Student: The surface this nanobody covers is a stretch of strands and neighbouring loops on a bacterial DUF2147 domain-containing protein.

The target is: MTINTFKCLLSFALLGAASCFAQMTPVGTWHTIDDNTGEAKAEIQIVDKGGVLSGRVVKSLRNDPNARKTCDDCKDDRKGQDIIGMEIIRGVKPEPLTEHLWAGGGKILDPENGKDYTVKMVPKEGGKKLQVRGYMGPFYRTQTWLRQP

The starting nanobody is: QVQLVETGGGLVQPGGSLRLSCTASGFTISKDQMNWVRQAPGKGLEWLSGIEGDTGTGYYADSVKGRFTISRDNAKNTLYLQMNSLQPDDTAVYFCAKLADSDSLIGMSPLDFGYWGQGTQVTVSS

Predicted structure:
């Protein structure tokens, strides 16, 4: 919910009208952080479309000349589509009985290998971080994403 | 170089307890999700438990929930598995494991173990 502070001077005009830092929601712009290396790998924008969250790849933060540009291994409507701009988070909804948990059977796709995962998201540290947990059955892997202004 | 060394296995009677240790080098154990897996004779790998890097929260397979406890000592860079109420079905080689680095954009595969030790044998027998 709420605006936490007005202290983001470099983005003053952008933040004073439209958004606040540190909202307890997955909605916003995030840098994905590799859980092993700590390197930022992608910028993802998450938006609320009528109560259901959707996330798109804004850009790659890796400097990899061999990086794929299309999802050639996707199994659905995204097969062969450009990775930049692709909706990779679908169907994520707030859990009605658990505060700060977004899940609802939503999915996250890795567009470079076509694998998708059931996903749960929990905002942390006043909304500055997002715990993102991907599942395959009982198995999961967790990343902590960092909110961008 | 990432290295993991498991110790603490042995022979124990049914109902007994053991504490396994996994000493890590080449990375900081508290920065990563760490896992225990086992392989029973003639069987595939079975994931048992994981511990989240930043919170230290433990997660468990249903087969061991309530009997096993994962923990760590960050000062010693060591992961532990406390195993209680052991039964013959728990006989296996036990490994600690670290998820592989990923080259992909999201890199969220929960089953891609890239680093593990030589394992420690646990035998539960009367």

With residues numbered sequentially along each chain, not by an antibody scheme, how do the two meet?

Tutor: Mostly through the binder's CDR3 loop, with help from CDR1, CDR2 and the framework. All structures and binding outcomes here are computed, not measured. Each step is compared with the baseline, the best design so far.

Student: Binder Ser109, in CDR3, makes a backbone hydrogen bond to target Arg141. What does Ser109Asp do?

Tutor: It gives a predicted gain and becomes the baseline. Aspartate keeps that bond and adds a salt bridge to target Lys115, the likely source of the benefit.

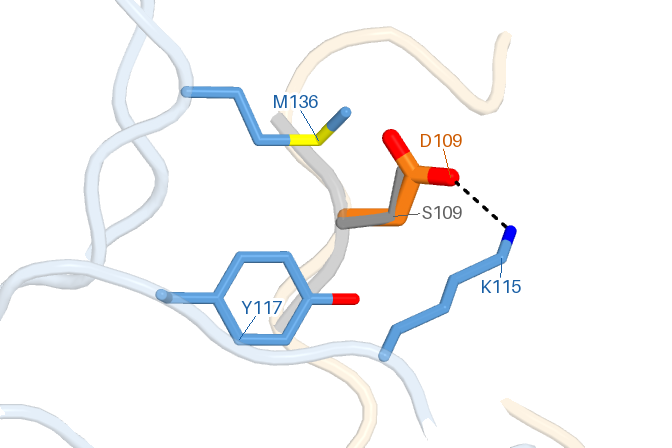
Ser109Asp, with the old side chain gray, the new one orange, and target Lys115, Tyr117 and Met136 blue. These views use one predicted model apiece and draw its polar contacts as dashes; some don't hold up in repeat predictions, and the text doesn't count them.

Student: In CDR1, Gln33 hydrogen-bonds to the backbone of target Tyr140. How does Gln33Glu fare?

Tutor: It comes out behind in the prediction, so glutamine stays. Glutamate bonds to target Thr142, but CDR3 loses hydrogen bonds to target Asn36, which may outweigh that.

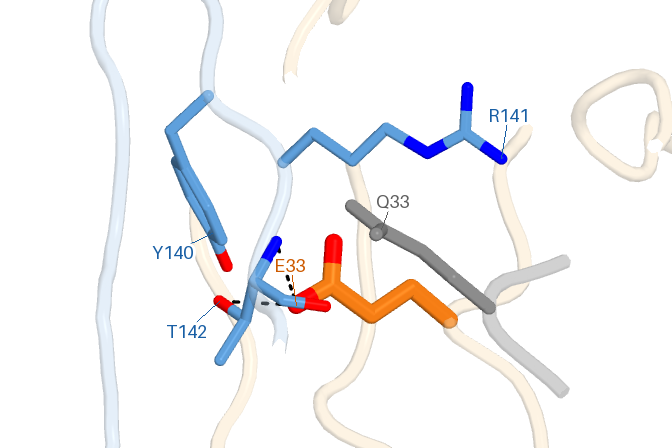
Gln33Glu beside target Tyr140, Arg141 and Thr142.

Student: Leu99 in CDR3 rests against target Arg141, its backbone bonded to target Asn36. What about Leu99His?

Tutor: That is a large predicted gain, and it is carried forward. Histidine keeps the same partners, while the binder's framework Trp47 picks up target Pro138 and Tyr140. A flat ring may suit arginine's flat charged group, though the contacts alone don't explain so large an effect.

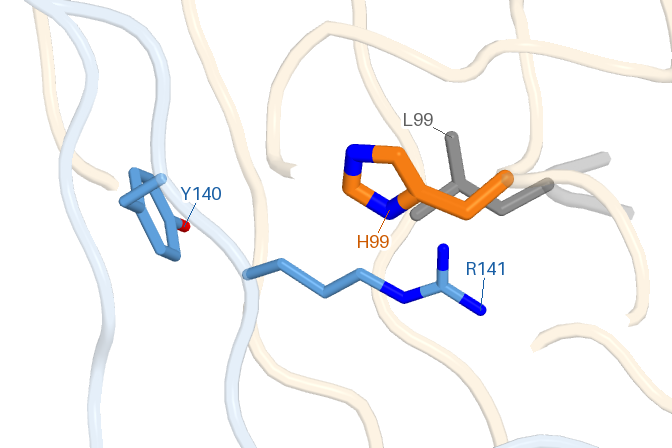
Leu99His beside target Tyr140 and Arg141.

Student: Glu52 in CDR2 has a salt bridge to target Arg133 and a hydrogen bond to target Tyr140. And with Glu52Asp?

Tutor: The result is a predicted loss. Aspartate still bonds to Tyr140, but the salt bridge disappears, probably because the side chain is too short. Glutamate stays.

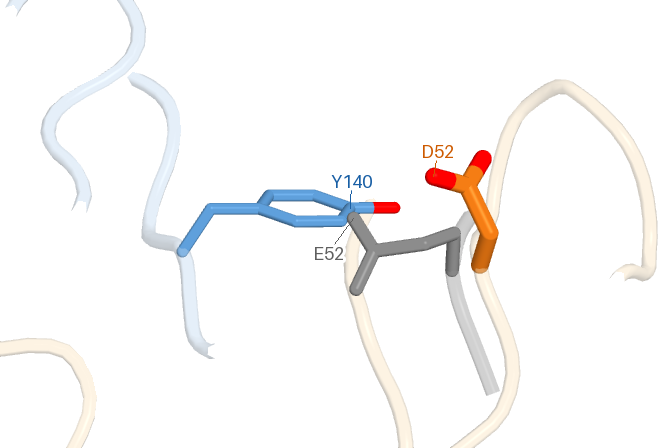
Glu52Asp near target Tyr140, with the old binder overlaid on the new pose.

Student: CDR3's Leu105 sits among target Ala42, Val57, Arg62, Pro111 and Glu112. What happens with Leu105Trp?

Tutor: It falls behind in the prediction and is set aside. Tryptophan reaches further, to target Ile83 and Ile84, but binder Asp109 and Pro110 lose contact with target Arg141. Its bulk may displace the rest of the loop.

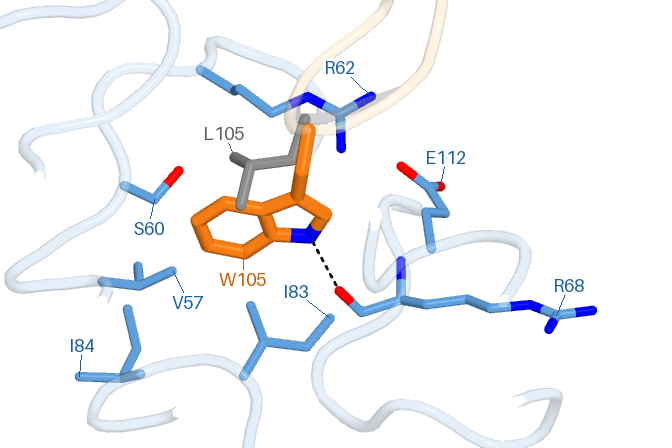
Leu105Trp among target Val57, Arg62, Ile83, Ile84 and Glu112.

Student: Binder His99 lies against target Arg141 and bonds through its backbone to target Asn36. What does His99Gln bring?

Tutor: A large predicted loss, so histidine remains. Glutamine hydrogen-bonds to Arg141, but the Asn36 bond goes, and binder Gln33 lets go of target Tyr140. Polarity alone apparently cannot replace histidine's shape.

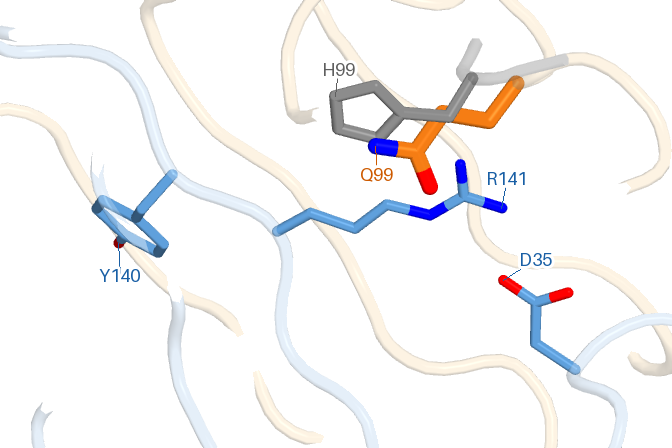
His99Gln near target Asp35, Tyr140 and Arg141.

Student: Back at binder Leu105, whose target neighbours include Val57 and Pro111, how does Leu105Tyr do?

Tutor: It comes out far behind in the prediction, and leucine stays. Tyrosine bonds to target Ser60 and touches Ile83, but gives up Val57 and Pro111. Together with tryptophan, this suggests the site prefers a branched aliphatic side chain to a large ring.

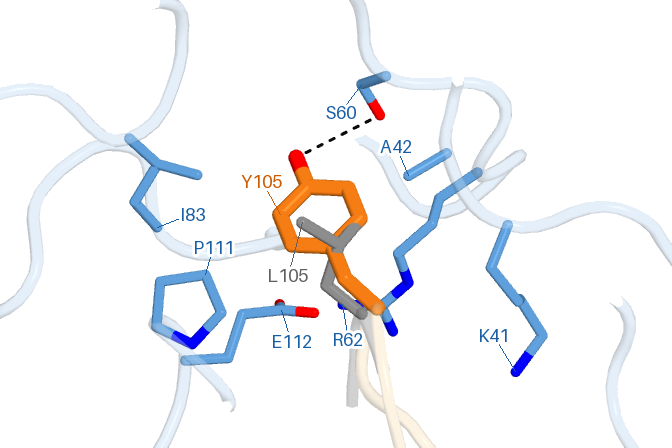
Leu105Tyr among target Ala42, Ser60, Arg62, Ile83 and Pro111.

Student: Next door, binder Ser104 hydrogen-bonds to target Asp110 and, through its backbone, to target Lys41. What of Ser104Tyr?

Tutor: The predicted loss is large, so serine is kept. Tyrosine leans on target Glu112 and Asn113 but loses the Asp110 bond, and binder Leu105 loses some packing. Its hydroxyl probably sits too far out to substitute for serine's.

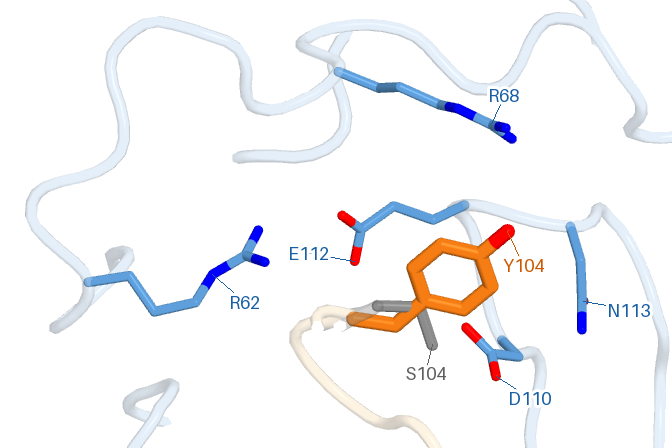
Ser104Tyr near target Asp110, Glu112 and Asn113.

Student: Ile106 in CDR3 nestles against target Ile88 and Asp110. Where does Ile106Trp land?

Tutor: Far behind in the prediction, leaving the baseline as it is. Tryptophan adds target Thr32 and Ile44, yet binder Leu105, Gly107 and Met108 all lose contacts. Making room for the ring seems to unseat its neighbours.

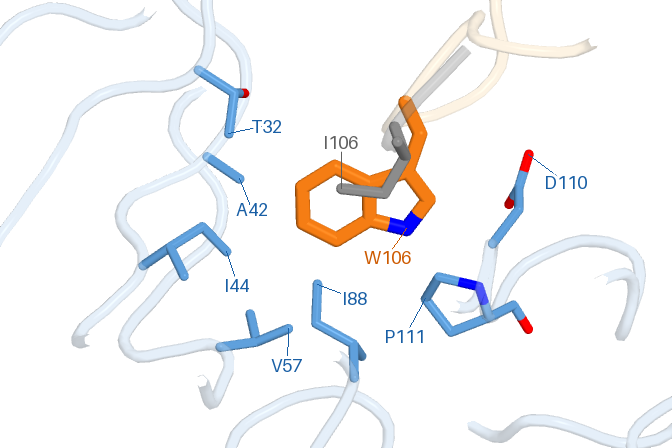
Ile106Trp among target Thr32, Ile44, Ile88 and Asp110.

Student: Asp32 in CDR1 only grazes target Asp35 and Asn36. What does Asp32His change?

Tutor: This mutation comes out ahead in the prediction and joins the baseline. Histidine settles against Asn36. That packing may help, as may removing a negative charge near Asp35.

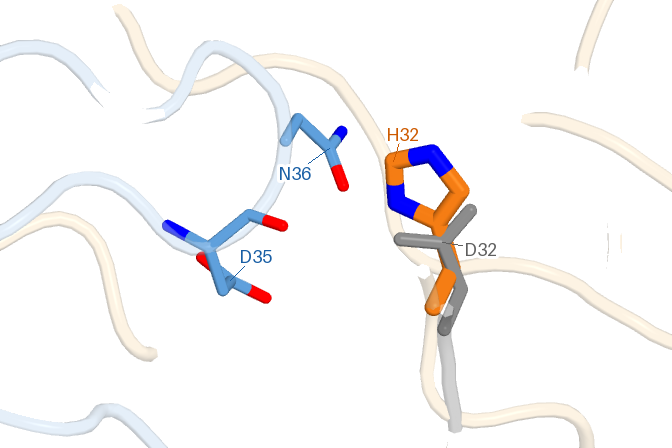
Asp32His beside target Asp35 and Asn36.

Student: Binder Glu52 still pairs with target Arg133 and Tyr140. How about Glu52Tyr?

Tutor: It brings a predicted loss and is dropped. Tyrosine touches target Thr142 and bonds to Thr144, but forfeits the salt bridge. Aspartate loses that bridge too, which points to the charge pair as important.

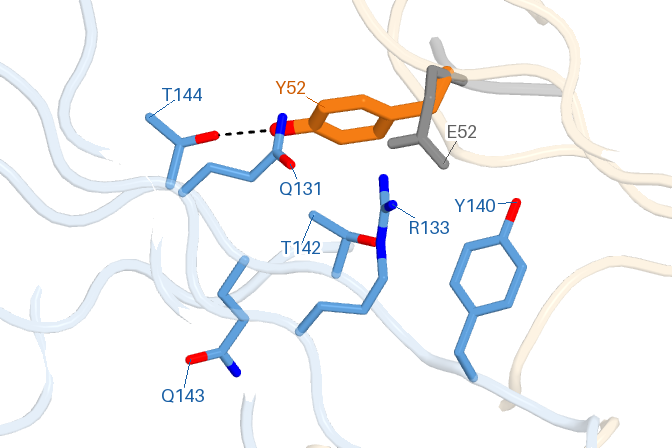
Glu52Tyr near target Arg133, Tyr140, Thr142 and Thr144.

Student: Gly107 in CDR3 makes a backbone hydrogen bond to target Asp110. What follows from Gly107Arg?

Tutor: A large predicted loss follows, so glycine stays. The new arginine lies close to target Arg141, the Asp110 bond vanishes, and binder Ser104 and Leu105 lose contacts. Charge repulsion and crowding are both plausible, and this step cannot separate them.

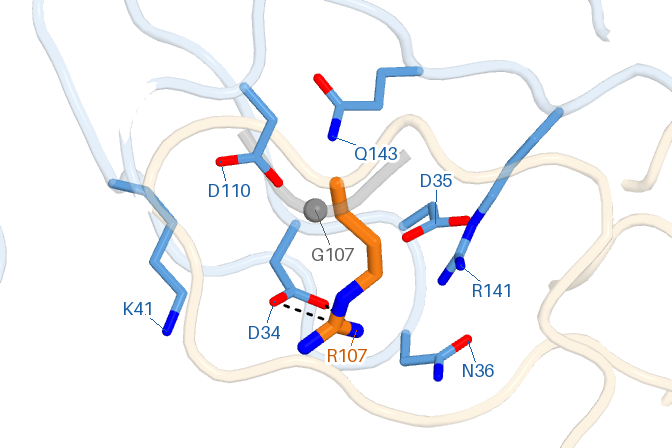
Gly107Arg near target Asp110, Arg141 and Gln143.

Student: Returning to binder Ser104, bonded to target Lys41 and Asp110, what does Ser104Thr do?

Tutor: It comes out about level in the prediction, and the baseline keeps serine. Threonine preserves both bonds and touches target Glu112, while binder Leu105 slips off target Pro111. A hydroxyl close to the backbone seems to be what matters.

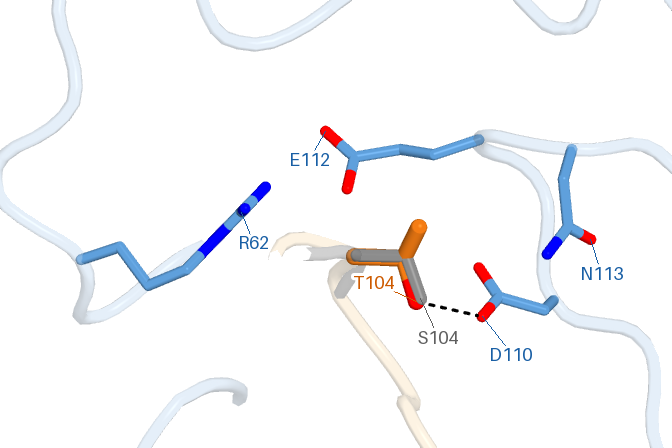
Ser104Thr near target Asp110, Glu112 and Asn113.

Student: And His99Tyr, where the binder's histidine contacts target Asn36 and Arg141?

Tutor: That is a predicted loss, so histidine holds its place. Tyrosine keeps both contacts and bonds to the backbone of target Tyr140, while binder Glu52 loses its own bond to that residue. The setback is smaller than with glutamine, consistent with a preference for a ring, ideally a compact one.

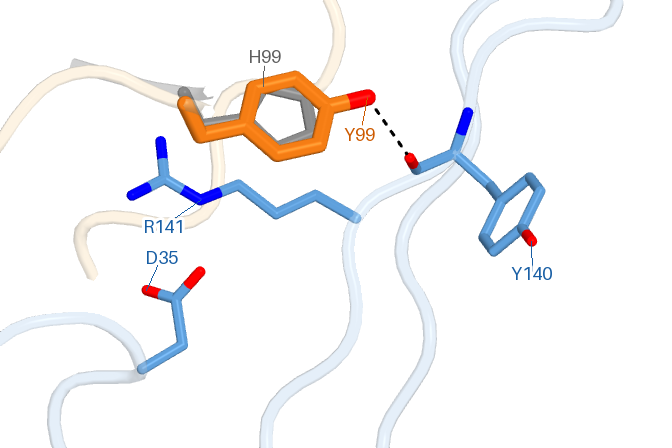
His99Tyr near target Asp35, Tyr140 and Arg141.

Student: Asp103 in CDR3 just brushes target Arg62 and Glu112. How does Asp103His compare?

Tutor: The prediction is essentially unchanged, and aspartate stays. Histidine makes a backbone hydrogen bond to Arg62, but neither side chain appears to contribute much.

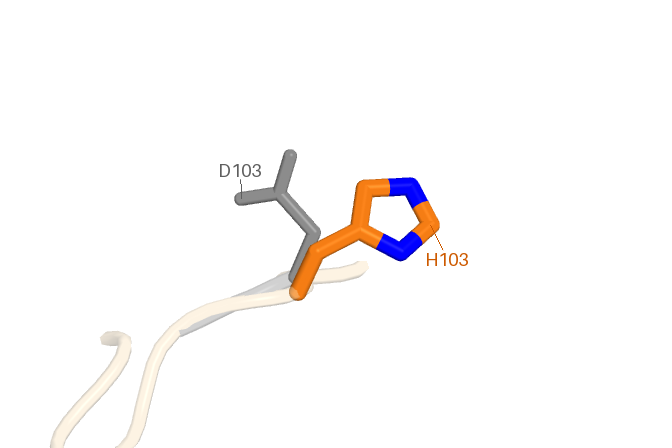
Asp103His, with no target residue close enough to be drawn.

Student: Which design ranks highest overall?

Tutor: The one carrying Asp32His/Leu99His/Ser109Asp, which comes out far ahead of the start in the prediction and has a confidently modelled interface.

Its sequence is: QVQLVETGGGLVQPGGSLRLSCTASGFTISKHQMNWVRQAPGKGLEWLSGIEGDTGTGYYADSVKGRFTISRDNAKNTLYLQMNSLQPDDTAVYFCAKHADSDSLIGMDPLDFGYWGQGTQVTVSS

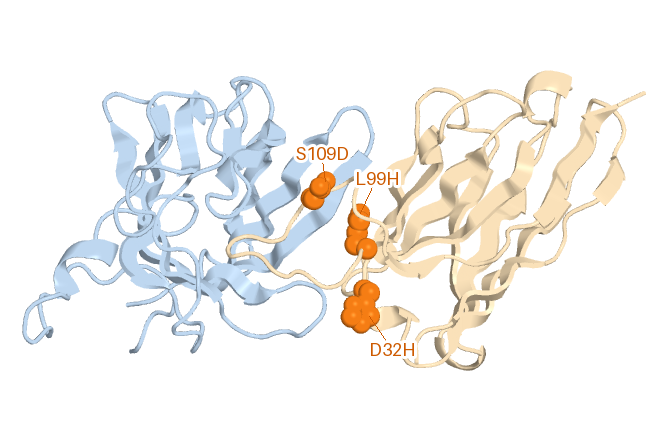
The whole complex, with the target pale blue, the binder pale orange and the Asp32His/Leu99His/Ser109Asp side chains as orange spheres.

Student: So what does this target want from a binder?

Tutor: The predictions favor a closely fitting CDR3: a small hydroxyl side chain at binder position 104 for target Asp110, branched aliphatic residues at 105 and 106, and glycine at 107. Binder Met108, Pro110 and Leu111 cover the patch around target Tyr117, Met136 and Phe139, though no step tests them.

Around that core, they favor binder His99 against target Arg141, His32 against target Asn36, and neutral Gln33 by target Tyr140. They also favor acids that reach their partners: binder Asp109 for target Lys115, and binder Glu52 for target Arg133.

They disfavor large aromatic rings at binder positions 104 to 106, arginine at 107, and giving up the salt bridge at 52. On this surface, a bigger side chain often gains modelled contacts of its own while costing its neighbours theirs.